The binder covered a patch of strands and neighbouring loops on Immunity protein 8 of a polymorphic toxin system from Burkholderiaceae. This surface mixed acidic side chains with arginines and exposed aromatic rings.

Target sequence: MKAIVKSMWVDSPTIELDSYVPDNAENFSLWIEVRVGPDDSVGVDDYRVLVCTPEWLRQNVWEPQWGRHMLIVRGYDRAAIETCVRDYIAGCTGDEWGVVAKKIARNLSWEFEDYQN

Starting design, a 94-residue minibinder: NNMSLEELLEEAFRILIRLKNSTDVREMERLLKEYRDVKKHIKVRLRKRGLEEYFVAATDVSSISPAARPVFLIESIKEFVEENGIKVDIPPEQ

Predicted structure:
């Protein structure tokens, strides 16, 4: 079973992913929503990844914290970010969706990762 | 979260109507986060009824401009609940 990206967007009242340009390409952060599902079905799960730069981290992270669900980039490059996310997800394979989803969640925030139902 | 599907949908409507009516970007960002959390719980309930994929398709905002999303979501969810016979008390939109 293989996963593919079905769509990507920014969950923001003002920002559209397709037109986003940070004021400083080397100092930004952006949560990107990623809809991922099996390549042979219509099912999807929602994931999120925080794309950020070392300078943004230096200015905004003052206390120790775990770096979960981050994609750290030297500067904003939409195509490179999209390629990195798609390639990672394409490498997440398994016999059933639960296995694939857990592999994806190693690096992306899975909407159900803390859900116990 | 012990809320029923109907209670979760009512909460989603309350959040989206506030979002539609807000002019404060900080409030809008907070409301979007609240909606994401409620949406997660709705999806779990709908999965058990075999309706999750229809809800996910109906509420896909990836091609909707940010300003149009609250109205789009309110109307899409109204249609979804009506089509599936789900009884929800929808708050006034004003």
């Amino acid at each position: 079973m293989k996963a593919i990206v079905k769509s990507m967007w920014v969950d923001s009242p003002t920002i559209e992913l397709d037109s986003y340009v940070p004021d400083n390409a080397e100092n930004f952060s952006l949560w990107i929503e990623v809809r991922v599902g099996p390549d042979d079905s219509v099912g999807v799960d929602d994931y999120r990844v925080l794309v950020c730069t070392p300078e943004w981290l230096r200015q905004n992270v003052w206390e120790p914290q775990w770096g979960r669900h981050m994609l750290i980039v030297r500067g904003y490059d939409r195509a490179a970010i999209e390629t990195c996310v798609r390639d990672y997800i394409a490498g997440c394979t398994g016999d059933e969706w639960g296995v694939v989803a857990k592999k994806i969640a190693r690096n992306l925030s899975w909407e159900f990762e803390d859900y116990q139902n | 979260n012990n809320m029923s599907l109907e209670e979760l949908l009512e909460e989603a409507f309350r959040i989206l109507i506030r979002l539609k009516n807000s002019t404060d970007v900080r409030e809008m960002e907070r409301l979007l986060k609240e909606y994401r959390d409620v949406k997660k719980h709705i999806k779990v309930r709908l999965r058990k009824r075999g309706l999750e994929e229809y809800f996910v398709a109906a509420t896909d905002v990836s091609s909707i401009s940010p300003a149009a999303r609250p109205v789009f979501l309110i109307e899409s969810i109204k249609e979804f609940v009506e089509e599936n016979g789900i009884k929800v008390d929808i708050p006034p939109e004003q």

The binder's helix 2 ran past target D11, D46, E111, F112 and Y115, helix 3 faced R35 and V44, and helix 4 met the loop from V10 to E16. All structures here were predicted, and the binding outcomes were computed from them rather than measured. Each step made one replacement in the running best, initially the starting design.

## Step 1: K43D

K43D was predicted to impair binding greatly. The binder's lysine had formed salt bridges with target D46 and E111 and rested against F112. The variant could not be placed reliably on the target, plausibly because aspartate brought a negative charge to two acids.

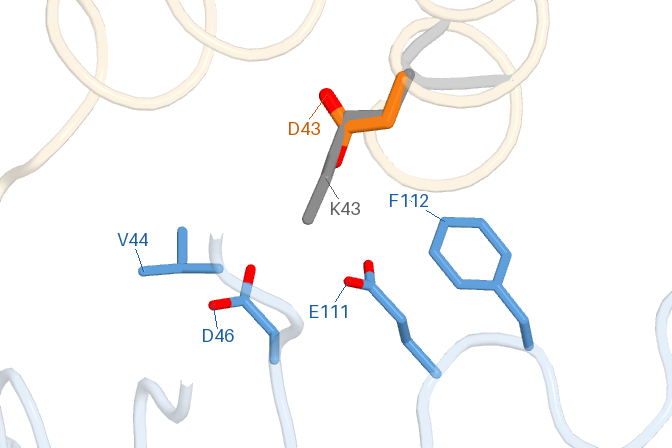
K43D is laid onto the earlier pose near target D46, E111 and F112, with the old side chain gray, the new one orange and target residues blue. Dashes in these pictures mark polar contacts in a single prediction; the text goes by what most predictions agree on, which may be fewer bonds.

## Step 2: R69I

With R69I, the design was far less likely to bind, by the model. The arginine in helix 4 had hydrogen-bonded to the backbone of target V10, which an isoleucine side chain cannot do. No dependable binding arrangement emerged.

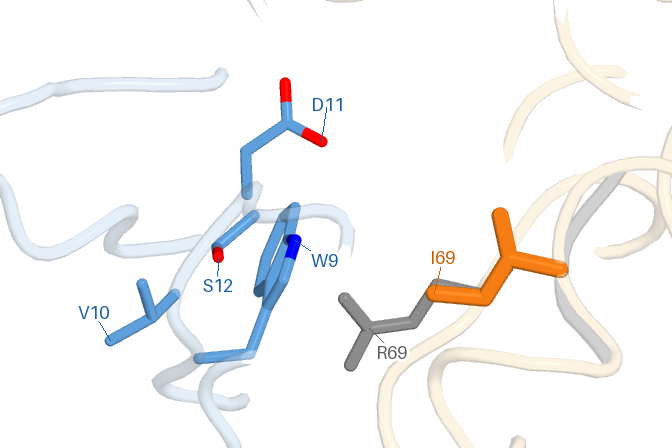
R69I is overlaid on the earlier pose beside target W9, V10, D11 and S12.

## Step 3: R36K

R36K was expected to be a much weaker binder. The arginine had lain against target D11 and formed a salt bridge with it, despite the nearby positive charge of target R48. Lysine kept the charge but left the docking uncertain, suggesting that arginine's reach or its broad, hydrogen-bonding tip mattered.

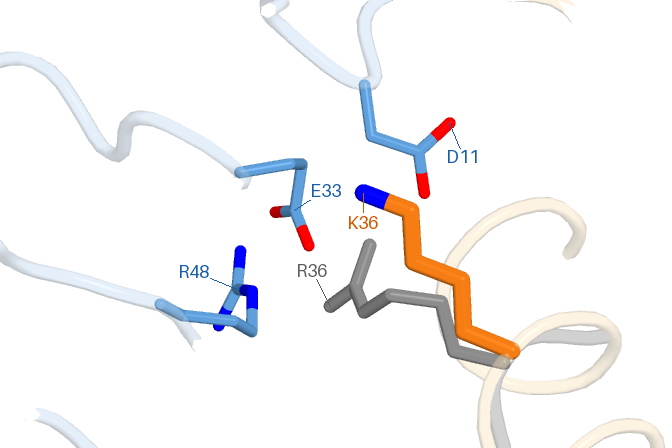
R36K is superimposed on the earlier pose with target D11, E33 and R48.

## Step 4: H41V

H41V was inferior by the score. Histidine had packed against target Y115, whereas the shorter, nonpolar valine only grazed it. Binder K39 also lost its salt bridge to target D46, and binder K40 its contact with F112, so the cost may have spread along helix 2.

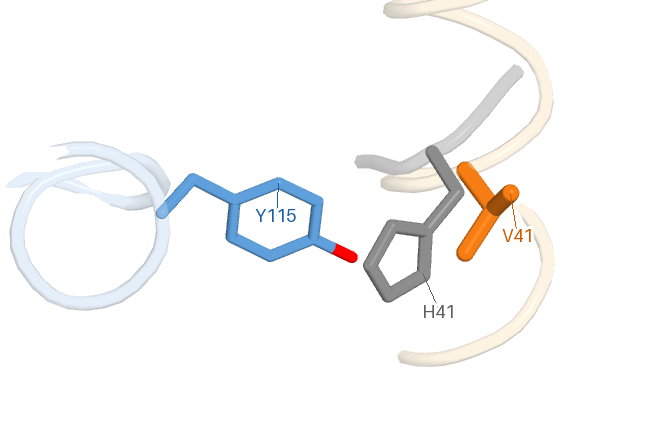
H41V is shown with target Y115.

## Step 5: V56N

V56N was predicted to improve binding and became the running best. Asparagine kept valine's backbone hydrogen bond to target R35 and its packing on V44, but no longer packed on R35. Binder T59 gained a hydrogen bond to R35 as binder D60 lost its salt bridge there, and binder K43 settled against target E111, though closer to the positive R35. A polar side chain may have suited these charged surroundings better.

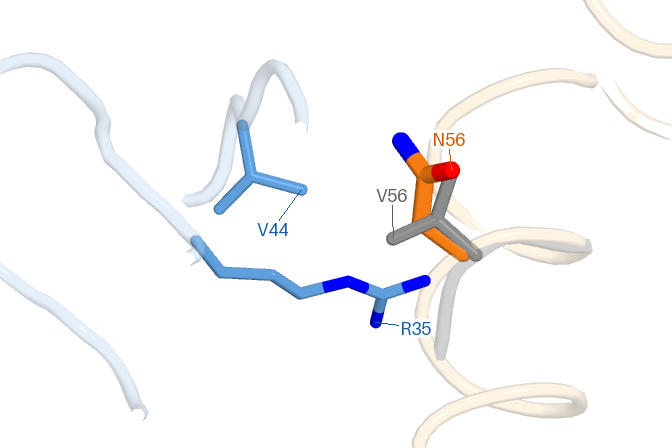
V56N appears beside target R35 and V44.

## Step 6: K43A

By the model, K43A made binding far less likely. Alanine removed both the charge that paired with target D46 and E111 and the long chain that lay against E111 and F112. The model found no trustworthy placement, so repulsion alone probably did not explain the aspartate result.

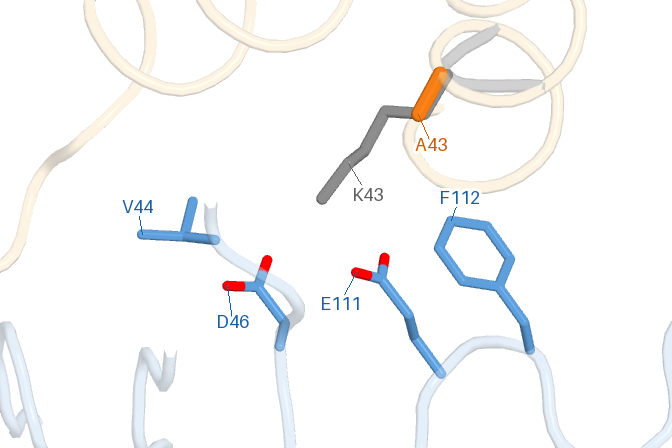
K43A is laid onto the earlier pose near target V44, D46, E111 and F112.

## Step 7: K43Y

A much weaker binder was expected from K43Y. Tyrosine still packed on target F112 but formed neither salt bridge, and new contacts along helix 3 did not compensate. Together, the three replacements at this position pointed to a need for positive charge.

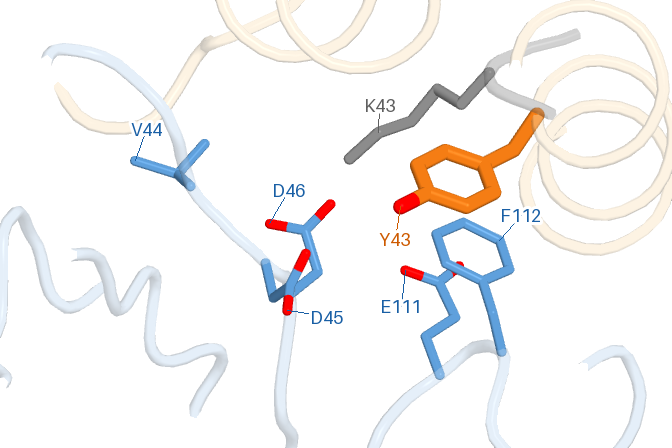
K43Y is shown among target D45, D46, E111 and F112.

## Step 8: N56W

N56W was predicted to impair binding. Tryptophan retained the backbone hydrogen bond to target R35 and packed on both R35 and V44, much as valine had, while binder K43 stopped packing on E111. The bulky ring may have disturbed that neighbouring contact.

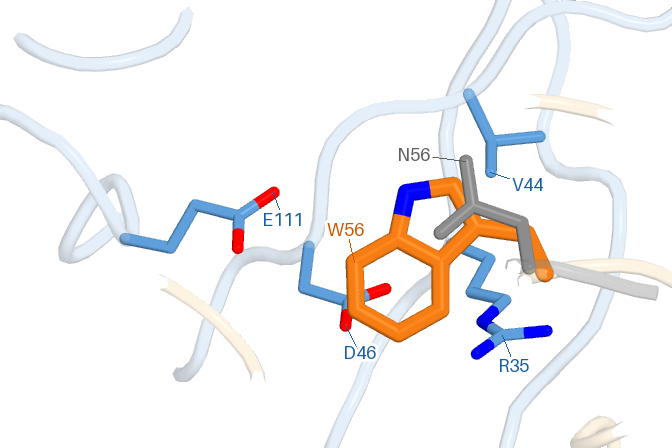
N56W appears with target R35, V44, D46 and E111.

## Step 9: R69S

R69S proved far inferior by the score. As with isoleucine, the complex was too uncertain to interpret. Serine can donate a hydrogen bond, but was probably too short to reach the backbone of target V10 as arginine had.

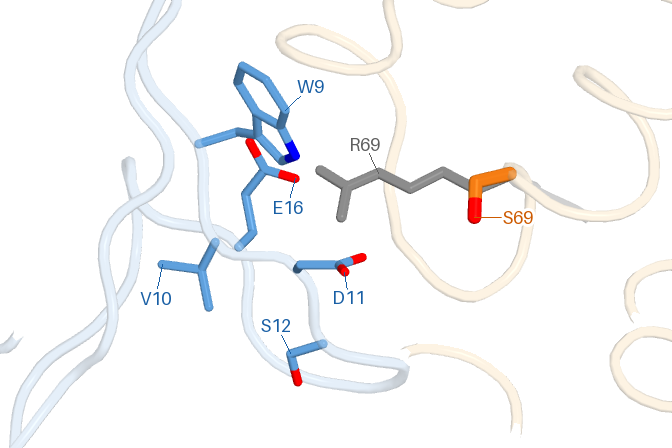
R69S is overlaid on the earlier pose near target W9, V10, D11 and E16.

## Step 10: H41D

H41D left predicted binding about the same, and histidine stayed. Aspartate exchanged packing on target Y115 for a hydrogen bond to it. Binder K40 lost contact with F112, as it had with valine, so the different outcomes may reflect whether position 41 could still engage the tyrosine.

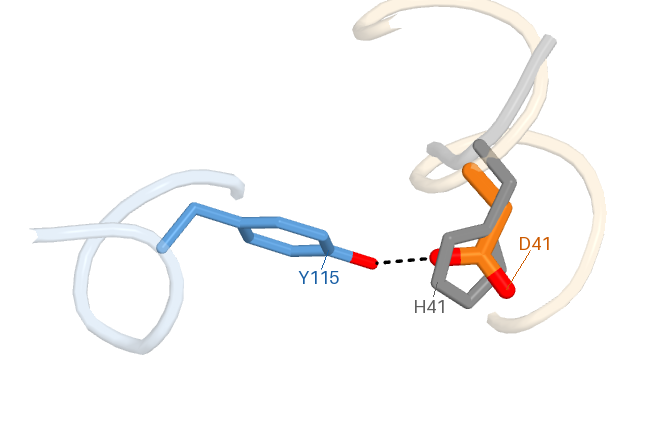
H41D is drawn next to target Y115.

## Step 11: N1S

The N1S variant was less likely to bind, by the model. Neither residue at the binder's N-terminus touched the target consistently. Binder H41 and N56 gained hydrogen bonds and binder K40 lost contact with target F112, but these distant shifts offered no clear explanation.

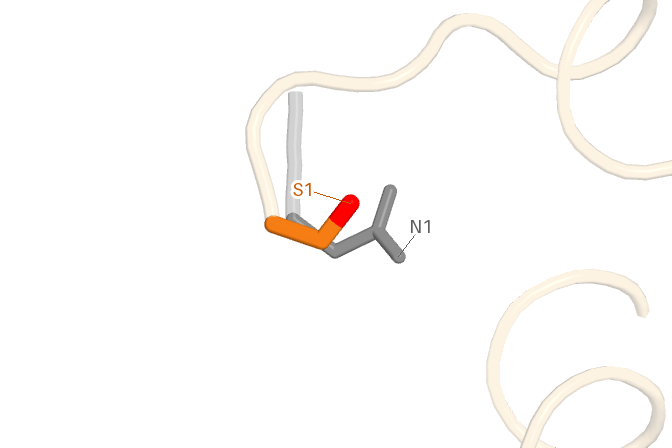
N1S is shown with no target residue close enough to draw.

## Step 12: R36Q

R36Q was predicted to impair binding severely. Glutamine touched and hydrogen-bonded to target D11 but could not replace arginine's salt bridge. The links from binder K39 to D46 and binder T59 to R35 also disappeared, although binder D60 regained its salt bridge. Given the lysine result, this site seemed to need both arginine's charge and its shape.

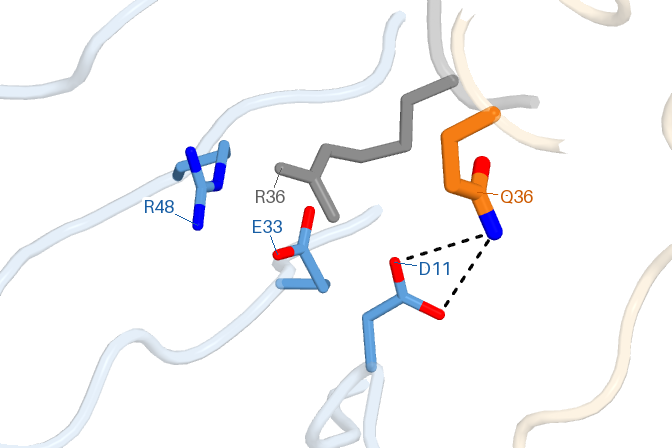
R36Q appears with target D11, E33 and R48.

## Step 13: K40P

K40P was expected to be a stronger binder and was carried forward alongside V56N. Lysine had packed only on target F112, while proline touched E111 too. Binder H41 gained a hydrogen bond to Y115, and binder K39 no longer sat close to the like-charged R35. Proline usually strains a helix, but here its compact ring, or a slight bend, may have improved the fit.

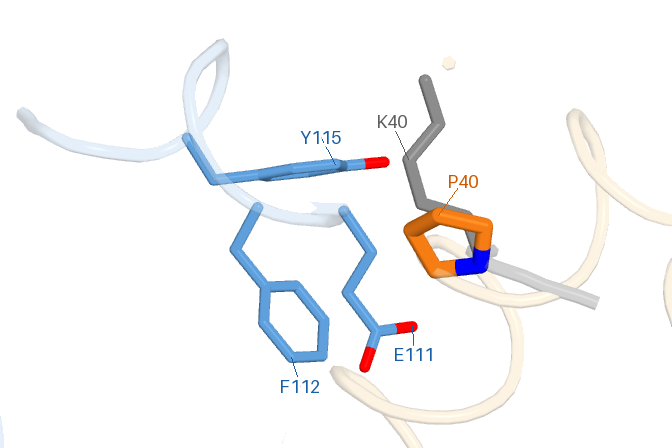
K40P is shown against target E111, F112 and Y115.

## Step 14: P66A

P66A was about level by the score and was not kept. Alanine preserved proline's packing on target P13, T14 and E16 and added a backbone hydrogen bond to E16. Either small residue apparently fitted this loop.

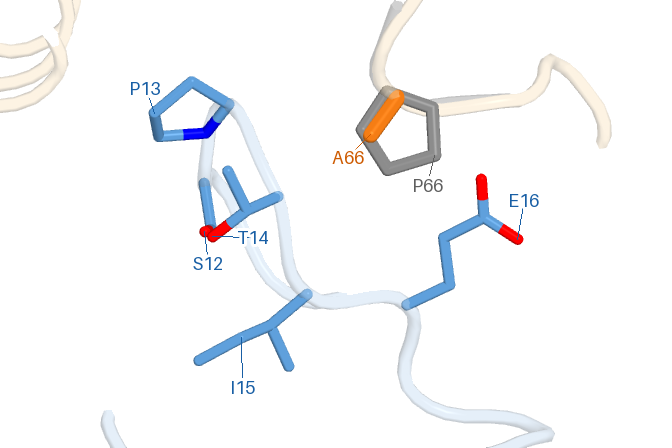
P66A sits beside the target loop from S12 to E16.

## Step 15: N56Q

With N56Q, the design was about as likely to bind, by the model. The longer amide kept asparagine's contacts with target R35 and V44 and added a hydrogen bond to the V44 backbone. That bond brought no evident advantage, and asparagine remained.

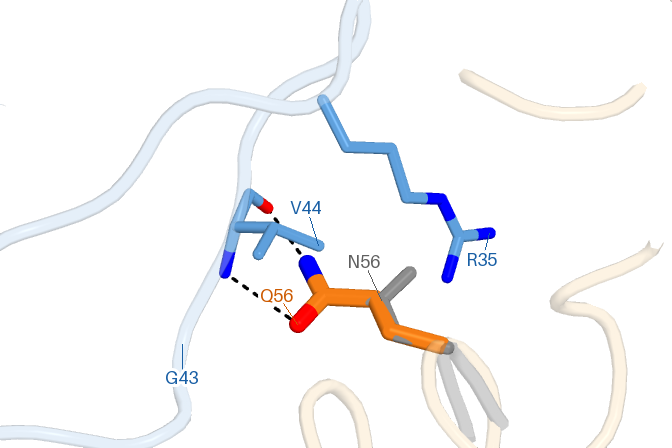
N56Q is drawn with target R35, G43 and V44.

## Step 16: E53D

E53D was predicted to leave binding essentially unchanged, so the running best stood. Both acids packed on target V42, suggesting that this contact did not need glutamate's extra length.

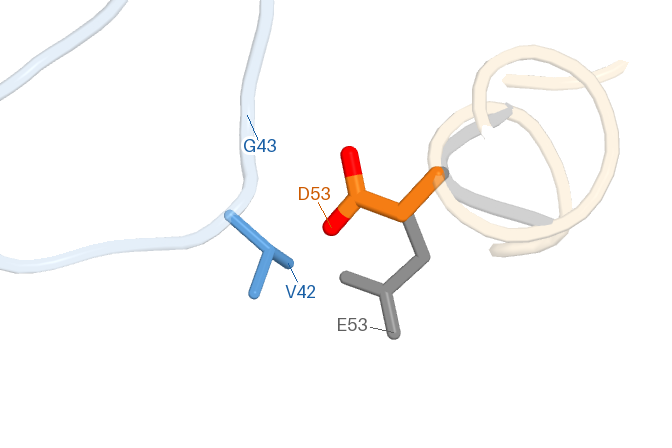
E53D appears near target V42 and G43.

## Step 17: P40R

P40R was expected to be a weaker binder. Arginine kept the packing on target E111 and F112 and reached Y115, while binder R47 gained a salt bridge to D45. However, binder K39 again approached target R35, as it had with lysine at position 40. That repulsion, or the loss of proline's shape, may have outweighed the added contacts.

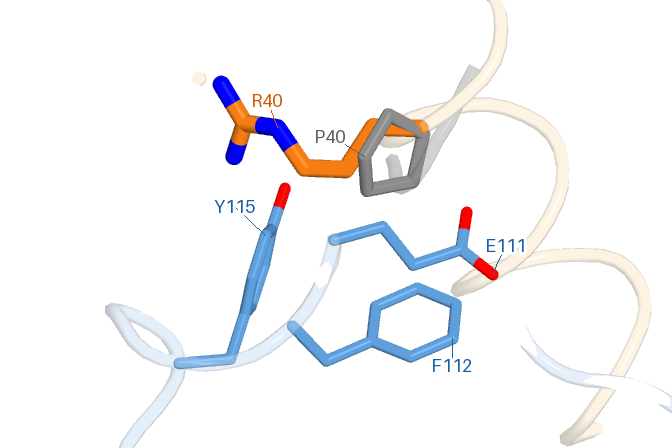
P40R is shown with target E111, F112 and Y115.

## Step 18: N56S

N56S made little difference by the score and was not adopted. Serine kept the backbone hydrogen bond to target R35 but no longer packed on V44. Binder K43 lost its salt bridge to D46 but also its closeness to R35, changes that may have offset each other.

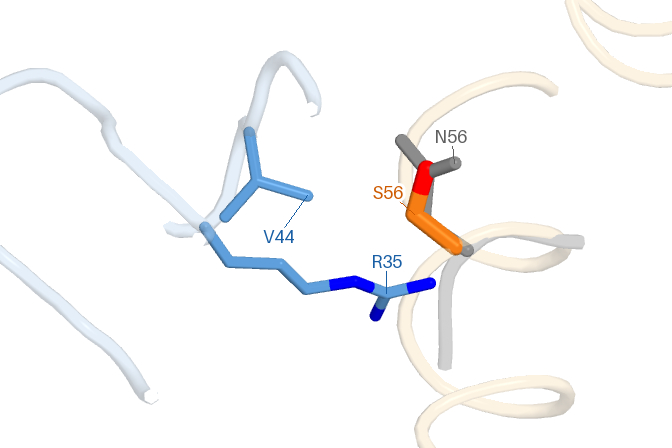
N56S is drawn beside target R35 and V44.

## The resulting design

The best design overall carried V56N and K40P. It was far superior to the start by the score, and its interface was predicted with confidence.

Final sequence: NNMSLEELLEEAFRILIRLKNSTDVREMERLLKEYRDVKPHIKVRLRKRGLEEYFNAATDVSSISPAARPVFLIESIKEFVEENGIKVDIPPEQ

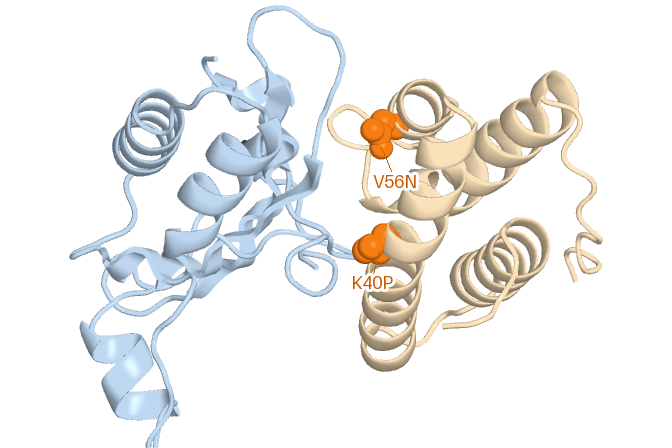
The whole final complex shows the target in pale blue and the binder in pale orange, with the side chains that differ from the start as orange spheres.

## What this target wanted

Above all, the predictions favored three basic binder residues: R36 pairing with target D11, K43 reaching D46 and E111 across F112, and R69 hydrogen-bonding to the V10 backbone. Every replacement tried at these positions carried a large predicted cost, even lysine for arginine at 36.

Around them, the model preferred proline to a long basic side chain at binder position 40, and histidine or aspartate to valine at 41, facing target Y115. Near target R35, position 56 did best with a small or medium polar residue, rather than valine or tryptophan. Positions 53 and 66 tolerated modest swaps. Binder M28, E29, L32, V44, V61 and S62 supplied further packing but went untested.

The predictions argued against altering the three basic anchors, and against judging a replacement by added contacts alone, since extra packing or another hydrogen bond often brought no predicted gain.